# A nanobody against a bacterial DUF4143 domain-containing protein

Target, a DUF4143 domain-containing protein or one domain of it: MVPLWFWRTVQGTEVDLLVEHGGRLIAIETKFTENPDHSALKGIKALKRFYGEALFEKGYIACRTQSPFPLDKDVEALPVSHIDQYLE

Starting nanobody, numbered sequentially along the chain: QVKLEESGGGLVQAGGSLRLSCAASGRTDSINLMGWFRQTPGKERELVAAISTRSGSTHYADSVKGRFTISRDNAKSTVYLQMNSLKPEDTAVYYCAALDLGLGAIYWGPGTQVTVSS

In silico complex, binder last:
Amino acid sequence: MVPLWFWRTVQGTEVDLLVEHGGRLIAIETKFTENPDHSALKGIKALKRFYGEALFEKGYIACRTQSPFPLDKDVEALPVSHIDQYLE
Amino acid sequence: QVKLEESGGGLVQAGGSLRLSCAASGRTDSINLMGWFRQTPGKERELVAAISTRSGSTHYADSVKGRFTISRDNAKSTVYLQMNSLKPEDTAVYYCAALDLGLGAIYWGPGTQVTVSS
């Protein structure tokens, strides 16, 4: 089982789930939309600024999409059902 | 509060070896990751190596893979960086870092200079 964390700045920017993997960080955000846009990256961008991009491995936006799609070079939108693999 | 102190830096000939140590003190039991970053003047600080305090899994920058080895004391207070086959481009200030993901905190040491002469 991998460790799970909740992450939030003082301004309320947050990442719902943060996982350590192989000495780097995977971030998972949940958005209640079928088609997240670049504004959905706010939490992940804040995380990268705080810990440094060198420690960041990958981000996932868990949303109501039916199939995965890239949202940024290191961030992918996924159906919520695909997130299970990072909770075990 | 976590405090980090590096040691083991210095001057070494190209092809030589150094071993850096980072001693952590304070509330260290919540630290998830420890690692080494390095910085040369005028450049951004870059990740060199990291180790999970939970699993012992490691990560290395491509530029040091095969030459550097990160390890951790079983007592969980000290992290080491064994640097072999050193090159002049490894010259930098090396910083120890510790991440507490639960608190959203990153702690830095004051840094130790490594200079590799040709």

All structures and binding effects described here were predicted, and none was measured.

## A50S+I51T

In the binder's CDR2, Ala50 only grazed target Gly23, and Ile51 had no lasting contact. Predicted binding was enhanced by swapping the pair, and this mutant became the incumbent, the design to beat. Ser50 hydrogen-bonded to the Gly23 backbone, while Thr51 stayed clear of the target. A glycine leaves its backbone accessible to a small hydroxyl, so the new bond probably helped, although the swaps were not separated.

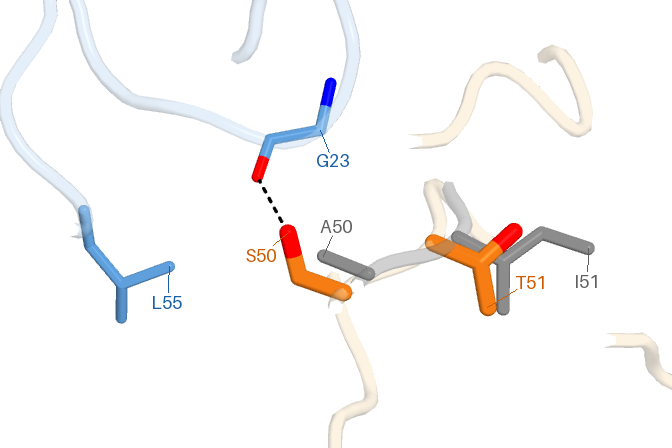
A50S+I51T near target Gly23 and Leu55, with old side chains gray, new ones orange and target residues blue. Dashes in these pictures mark polar contacts in a single prediction; the text goes by what most predictions agree on, which may be fewer bonds.

## N32W+H59Q

Binder Asn32, in CDR1, lay against target Trp5, and His59, in CDR2, against target Arg24. The predicted verdict was an impaired binder. Trp32 spread across target Glu20, Gly23, Arg24, Leu25, Tyr51 and Leu55, and Gln59 added a hydrogen bond to the target's Gly22 backbone. But binder Ser50 lost its bond to Gly23, and framework Phe37 left Leu55. The bulky indole may have bought its contacts by displacing more useful ones.

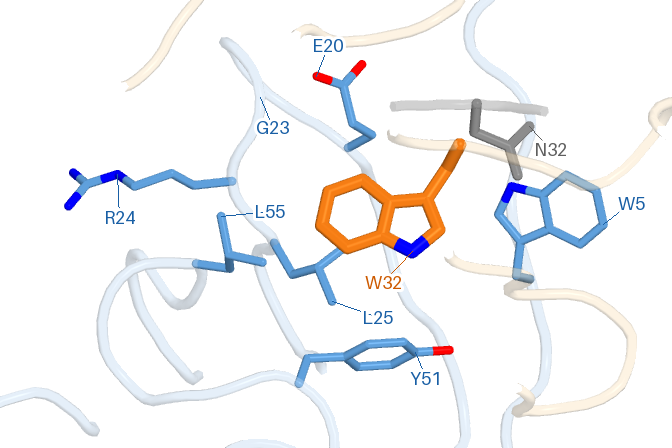
N32W among target Trp5, Glu20, Gly23, Arg24, Leu25, Tyr51 and Leu55.

## H59Y+G102Y+A105F

Binder His59 rested on target Arg24. In CDR3, Gly102 brushed target Trp5, and Ala105 brushed target Phe50 and Tyr51. With aromatic rings at all three positions, predicted affinity decreased. Tyr59 covered target Gly23 and Arg24, and Tyr102 met Trp5, but Phe105 remained marginal. These contacts did not explain the decline.

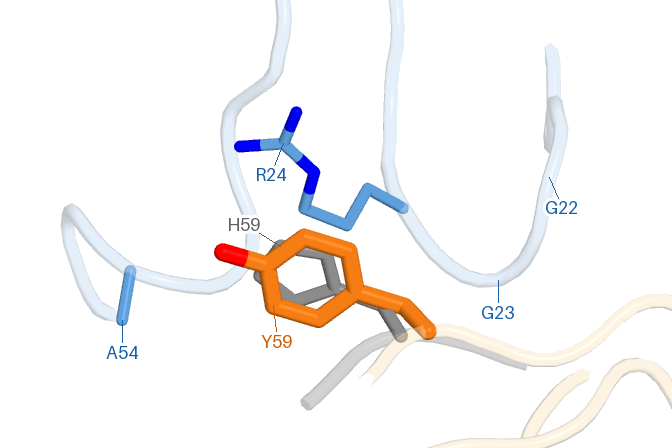
H59Y beside target Gly22, Gly23, Arg24 and Ala54.

## L33V

The binder's Leu33, in CDR1, sat against target Gly23. In a phrase, the prediction for L33V was much worse. The mutant could not be placed reliably on the target. Valine is a carbon shorter than leucine, and it may have lacked the reach to fill the space beside this target loop.

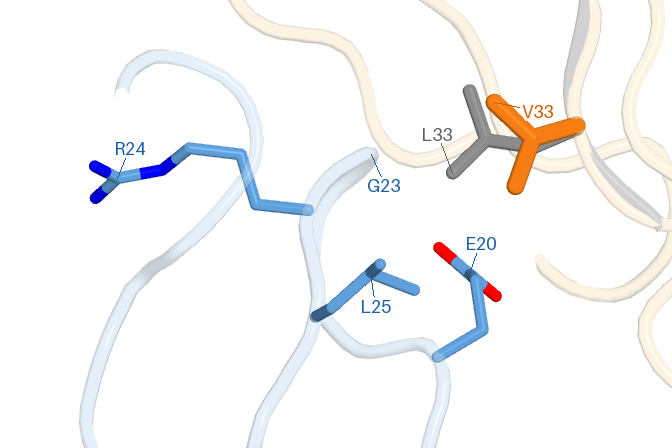
L33V laid onto the earlier design's pose, near target Glu20, Gly23, Arg24 and Leu25.

## S50A+S52N+D100E

Two CDR2 serines of the binder made hydrogen bonds, Ser50 to the target's Gly23 backbone and Ser52 to target Glu20. Asp100, in CDR3, skimmed target Tyr51. Modelled binding was greatly diminished, and no trustworthy complex emerged. Removing both hydroxyls was a plausible cause. The starting design had managed with Ala50, however, so that reversion was unlikely to be the whole story.

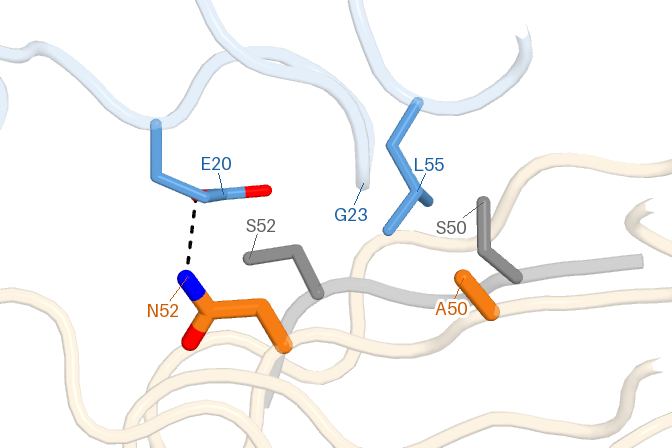
S52N and S50A with target Glu20, Gly23 and Leu55.

## S50Q+L101V+G102N

Binder Ser50 held the target's Gly23 backbone. In CDR3, Leu101 nestled among target Trp5, Leu18, Leu25 and Tyr51, while Gly102 just reached Trp5. The computed verdict was a severely impaired binder, with no dependable binding geometry. Valine might have underfilled that hydrophobic patch, or glutamine crowded the target loop, but no swap could be singled out.

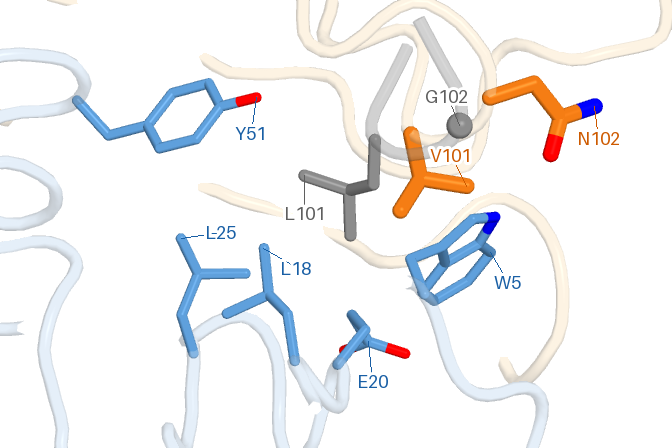
L101V and G102N laid onto the earlier design's pose, with target Trp5, Leu18, Glu20, Leu25 and Tyr51.

## R54K+H59N+G102A

The binder's Arg54, in CDR2, leaned on target Pro3 and formed a salt bridge with target Glu20. Binder His59 met target Arg24, and Gly102 grazed target Trp5. As a result of these swaps, expected affinity fell sharply, and the binder's placement became uncertain. Lysine keeps the charge but lacks arginine's flat, hydrogen-bonding guanidinium group, which may have mattered alongside the other changes.

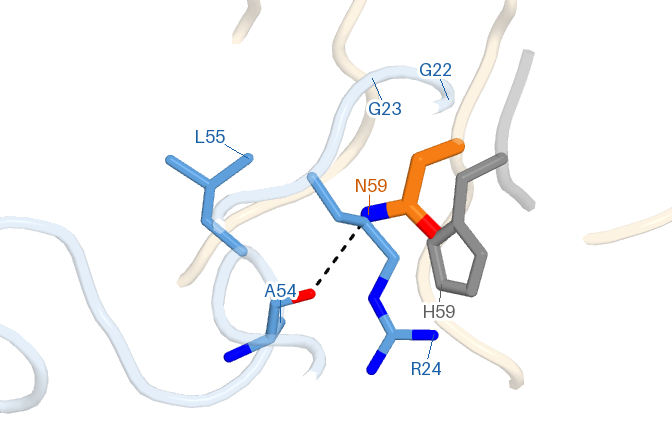
H59N near target Gly22, Gly23, Arg24, Ala54 and Leu55.

## S52F

Binder Ser52 offered its hydroxyl to target Glu20. The short summary of S52F was a far worse prediction, without a credible docked structure. Phenylalanine cannot make that hydrogen bond, and it puts a large nonpolar ring beside a carboxylate. This lone swap suggested that the site preferred something small and polar.

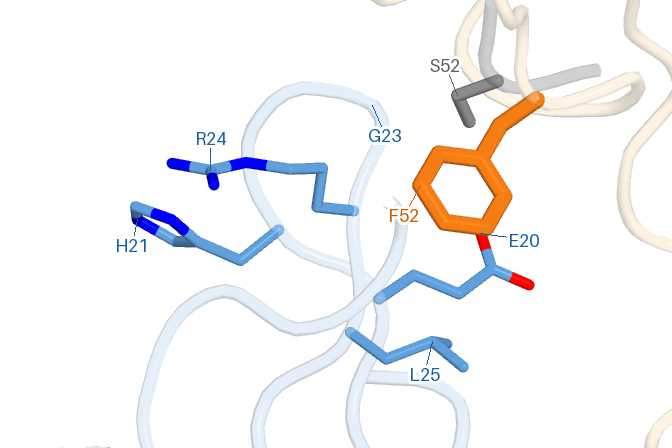
S52F with target Glu20, His21, Gly23, Arg24 and Leu25.

## N32D+L33I+S50A

On the binder, Asn32 touched target Trp5, Leu33 touched target Gly23, and Ser50 bonded to the Gly23 backbone. Predicted binding was diminished by this combination. The nanobody adopted a different pose, with Ile33 against target Phe50 and Tyr51, Ala50 against Tyr51, and Asp32 without a stable partner. Weaker anchoring to the Gly23 loop may have let it shift.

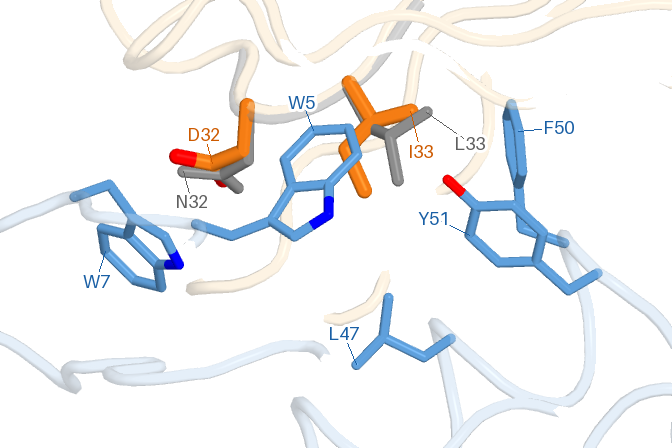
L33I and N32D, with the old binder laid onto the new pose, near target Trp5, Trp7, Phe50 and Tyr51.

## S55D

The binder's Ser55, in CDR2, made only glancing contact with target Glu20. The predicted verdict was an improved binder, and S55D joined the incumbent. Asp55 lay close to the like-charged Glu20, which would normally be unfavorable, and binder Leu33 gained contact with target Leu25. The aspartate might have steadied its own loop beside Arg54, but the contacts gave no clear explanation.

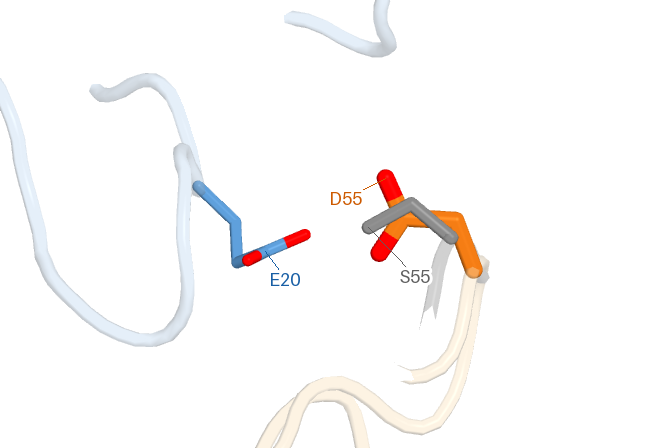
S55D beside target Glu20.

## L33Y+G104T

Binder Leu33 now fitted against target Glu20, Gly23 and Leu25. Gly104, in CDR3, lightly touched target Trp7, Arg8, Thr9, Phe50 and Tyr51. Computed affinity dropped steeply with these swaps, and no convincing pose was found. Tyrosine may have been too large for its niche, or threonine may have restricted a loop that needed glycine's flexibility.

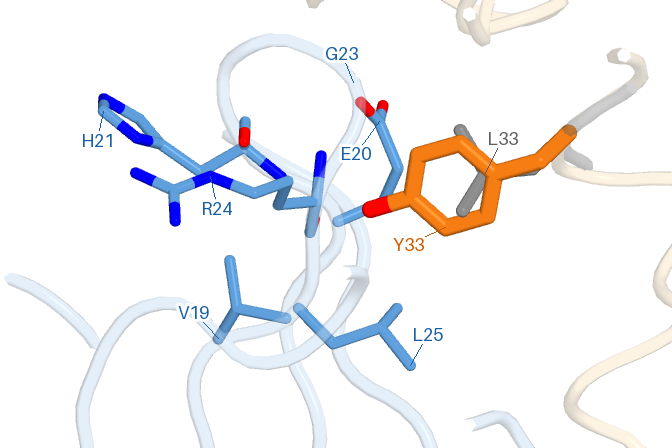
L33Y laid onto the earlier design's pose, beside the target stretch from Val19 to Leu25.

## S50R+R54I+I106T

Binder Ser50 bonded to target Gly23, while Arg54 lay on target Pro3 and gripped target Glu20 by both side chain and backbone. Ile106, in CDR3, rested on target Phe50 and Tyr51. Summed up, the prediction was much worse, and the complex could not be modelled with confidence. Any swap could have contributed, since a small residue became bulky, a salt-bridging charge vanished, and a hydrophobic contact became more polar.

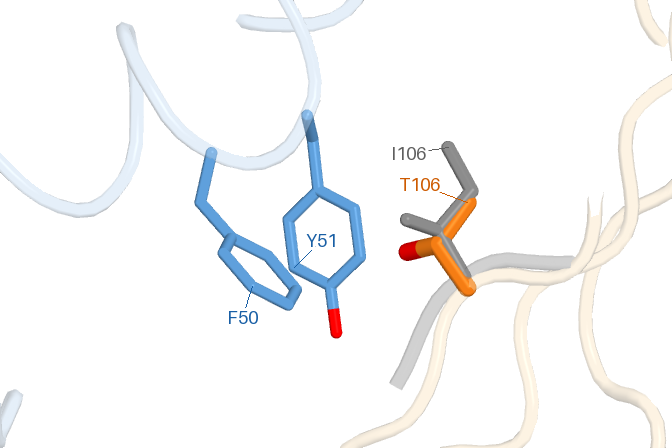
I106T laid onto the earlier design's pose, with target Phe50 and Tyr51.

## S57R

In the binder's CDR2, Ser57 sat against target Gly22. Binding was predicted to be diminished by S57R. Arginine kept that contact but found no charged partner. Binder Leu33 traded target Leu25 for Leu55, and the backbone of binder Ala105 lost a hydrogen bond to target Tyr51. The long side chain seemed to nudge the interface while adding little.

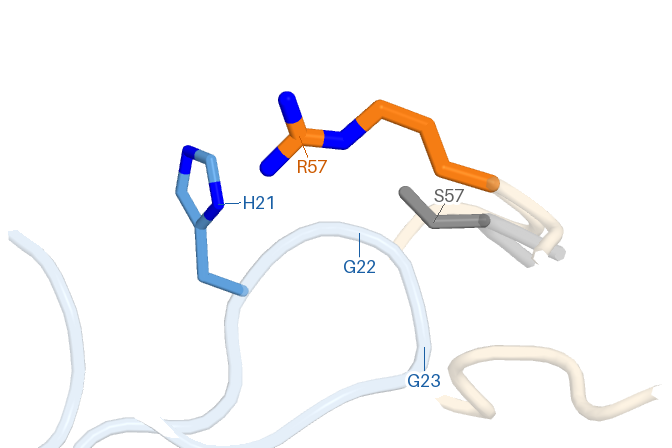
S57R next to target His21, Gly22 and Gly23.

## L33I+S52P+A105E

Binder Leu33 contacted target Glu20, Gly23 and Leu25, Ser52 hydrogen-bonded to Glu20, and the Ala105 backbone bonded to target Tyr51. The modelled verdict was an impaired binder. Ile33 did not reach Leu25, Pro52 lay against Glu20 and Gly23 without a hydrogen bond, and Glu105 only skirted target Phe50 and Tyr51. The lost polar bonds may have been the cost, though blame could not be divided.

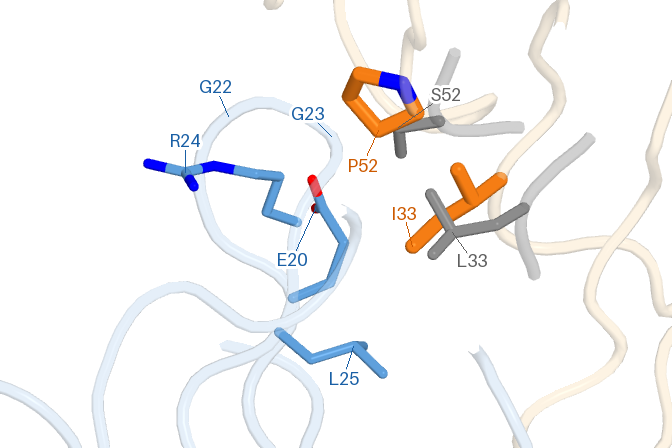
L33I and S52P with target Glu20, Gly22, Gly23, Arg24 and Leu25.

## R54S+L103V+A105D

The binder's Arg54 engaged target Pro3 and Glu20. In CDR3, Leu103 brushed target Arg8, and the Ala105 backbone bonded to target Tyr51. As a result of the swaps, predicted affinity decreased greatly. Ser54 scarcely reached Glu20, Val103 had no persistent contact, and Asp105 lost the Tyr51 bond. Removing arginine was the leading suspect, partly because it left binder Asp55 near Glu20 without that balancing positive charge.

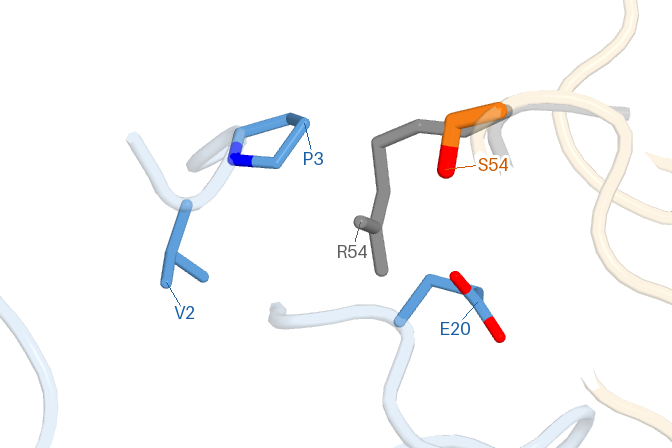
R54S with target Val2, Pro3 and Glu20.

## L33I+S57T+L99I

Binder Leu33 lay against target Glu20, Gly23 and Leu25, Ser57 against target Gly22, and Leu99, in CDR3, against target Tyr51 and Leu55. In a word, the prediction was better, and all three swaps passed into the incumbent. Ile33 added target Arg24 to its contacts, and binder His59 gained a hydrogen bond to that arginine. Thr57 only grazed Gly22 and Gly23, Ile99 kept just Tyr51, and binder Ala105 lost its backbone bond.

A closer fit around Arg24 may have outweighed those losses. L33I had also appeared in two poorer mutants, each missing a CDR2 serine, so it could not take the credit alone.

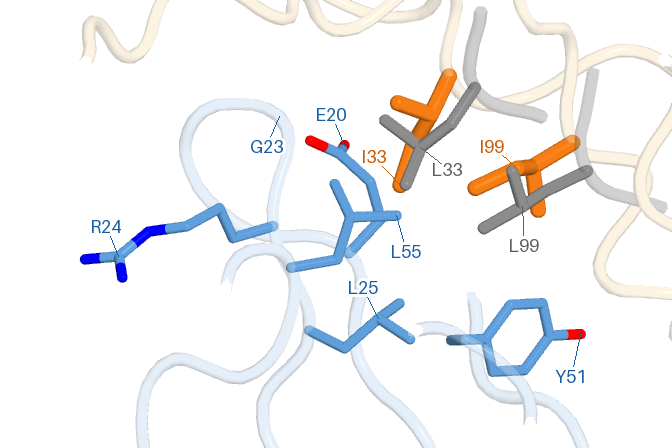
L33I and L99I among target Glu20, Gly23, Arg24, Leu25, Tyr51 and Leu55.

## S50G

Binder Ser50 still hydrogen-bonded to the target's Gly23 backbone. Computed binding was greatly diminished by S50G. Glycine made no consistent contact, and binder Ile33 came away from target Arg24 and Leu25, although binder Leu101 picked up target Glu20. This single swap suggested that the serine both held the target loop and supported the packing around it.

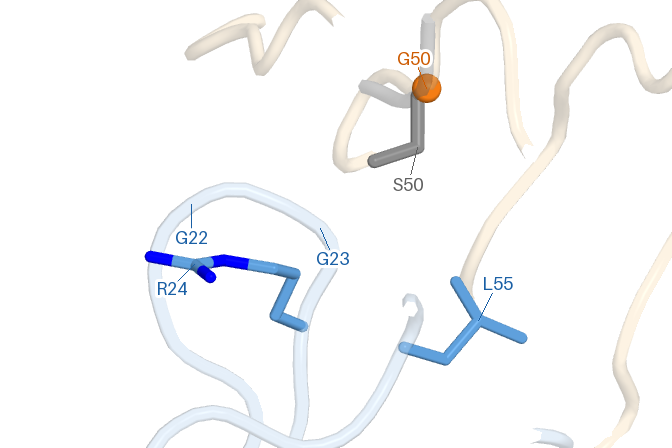
S50G near target Gly22, Gly23, Arg24 and Leu55.

## I33M+T57Q+H59S

Binder Ile33 contacted target Glu20, Gly23, Arg24 and Leu25. Thr57 skimmed target Gly22 and Gly23, and His59 both leaned on and hydrogen-bonded to Arg24. The predicted verdict was a badly impaired binder. Met33 and Gln57 kept their predecessors' partners, while Ser59 still touched Arg24 but bonded to the Gly22 backbone instead. The lost Arg24 bond or methionine's flexibility may have contributed, but such similar contacts hardly explained so large a fall.

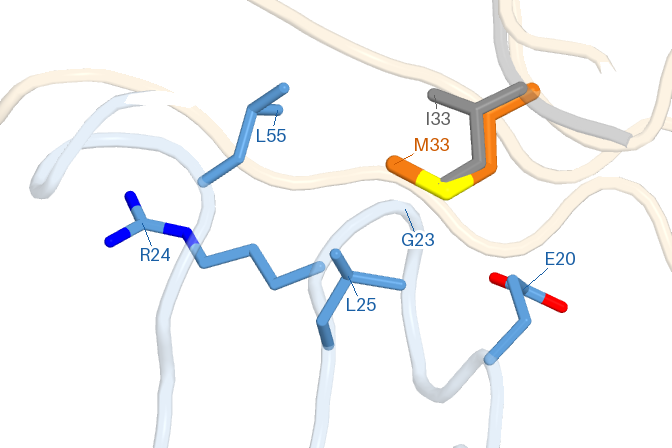
I33M with target Glu20, Gly23, Arg24, Leu25 and Leu55.

## S52I+T57Q

The binder's Ser52 bonded to target Glu20, and Thr57 lay at the edge of target Gly22 and Gly23. With both swapped, expected affinity decreased sharply. Ile52 pressed along the target from Glu20 to Gly23, Gln57 bonded to the Gly22 backbone, and binder Asn32 gained a bond to Glu20. Yet binder Ile33 lost Glu20, Gly23 and Arg24. The larger side chains may have pushed the target loop off that hydrophobic support.

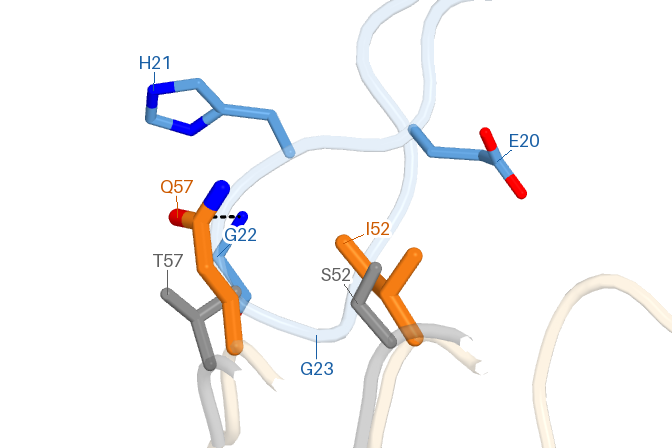
S52I+T57Q against target Glu20, His21, Gly22 and Gly23.

## The best design overall

The best design carried L33I+A50S+I51T+S55D+S57T+L99I. It was predicted to bind far better than the starting nanobody, with moderate confidence in the modelled interface.

Its sequence: QVKLEESGGGLVQAGGSLRLSCAASGRTDSINIMGWFRQTPGKERELVASTSTRDGTTHYADSVKGRFTISRDNAKSTVYLQMNSLKPEDTAVYYCAAIDLGLGAIYWGPGTQVTVSS

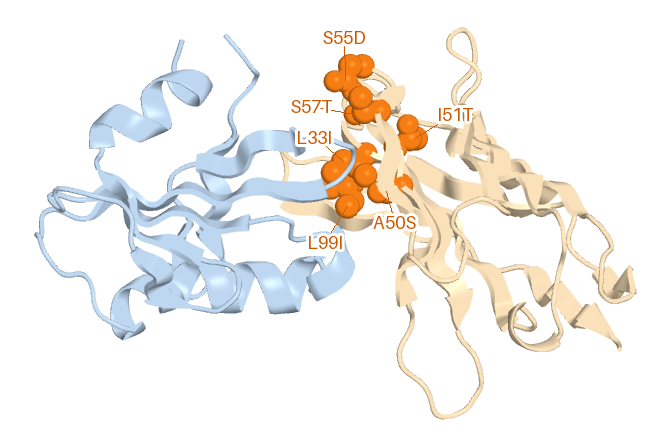
The whole complex, with the target pale blue, the binder pale orange and side chains that differ from the start as orange spheres.

## What this target wants from a binder

The predictions favored a precise polar grip on the target's Glu20 to Leu25 stretch. Binder Ser50 bonded to the Gly23 backbone and Ser52 to Glu20, and single swaps supported a small hydroxyl at each. Binder Arg54 paired with Glu20, and His59 bonded to Arg24. Every mutant replacing either fared worse, though always with other swaps present. Binder Asp55 was favored despite its charge, for unclear reasons.

Binder position 33 suited leucine or, in the right company, isoleucine. Valine was strongly disfavored, and tyrosine and methionine appeared only in much poorer combinations. Position 57 did best with a short side chain, serine or threonine.

The remaining contacts were largely hydrophobic. Binder Ile99, Leu101 and Ile106 gathered around target Tyr51, with Leu101 also reaching Trp5 and Leu25, and Ile106 reaching Phe50. Binder Asn32 lay on Trp5, while framework Phe37 and Leu47 covered target Leu55. Mutants that shortened binder Leu101 or Ile106 fared poorly, again alongside other swaps.

Overall, the predictions argued against stripping away the CDR2 hydrogen bonds, crowding the target's Gly22 and Gly23 loop, or adding large side chains merely to touch more surface.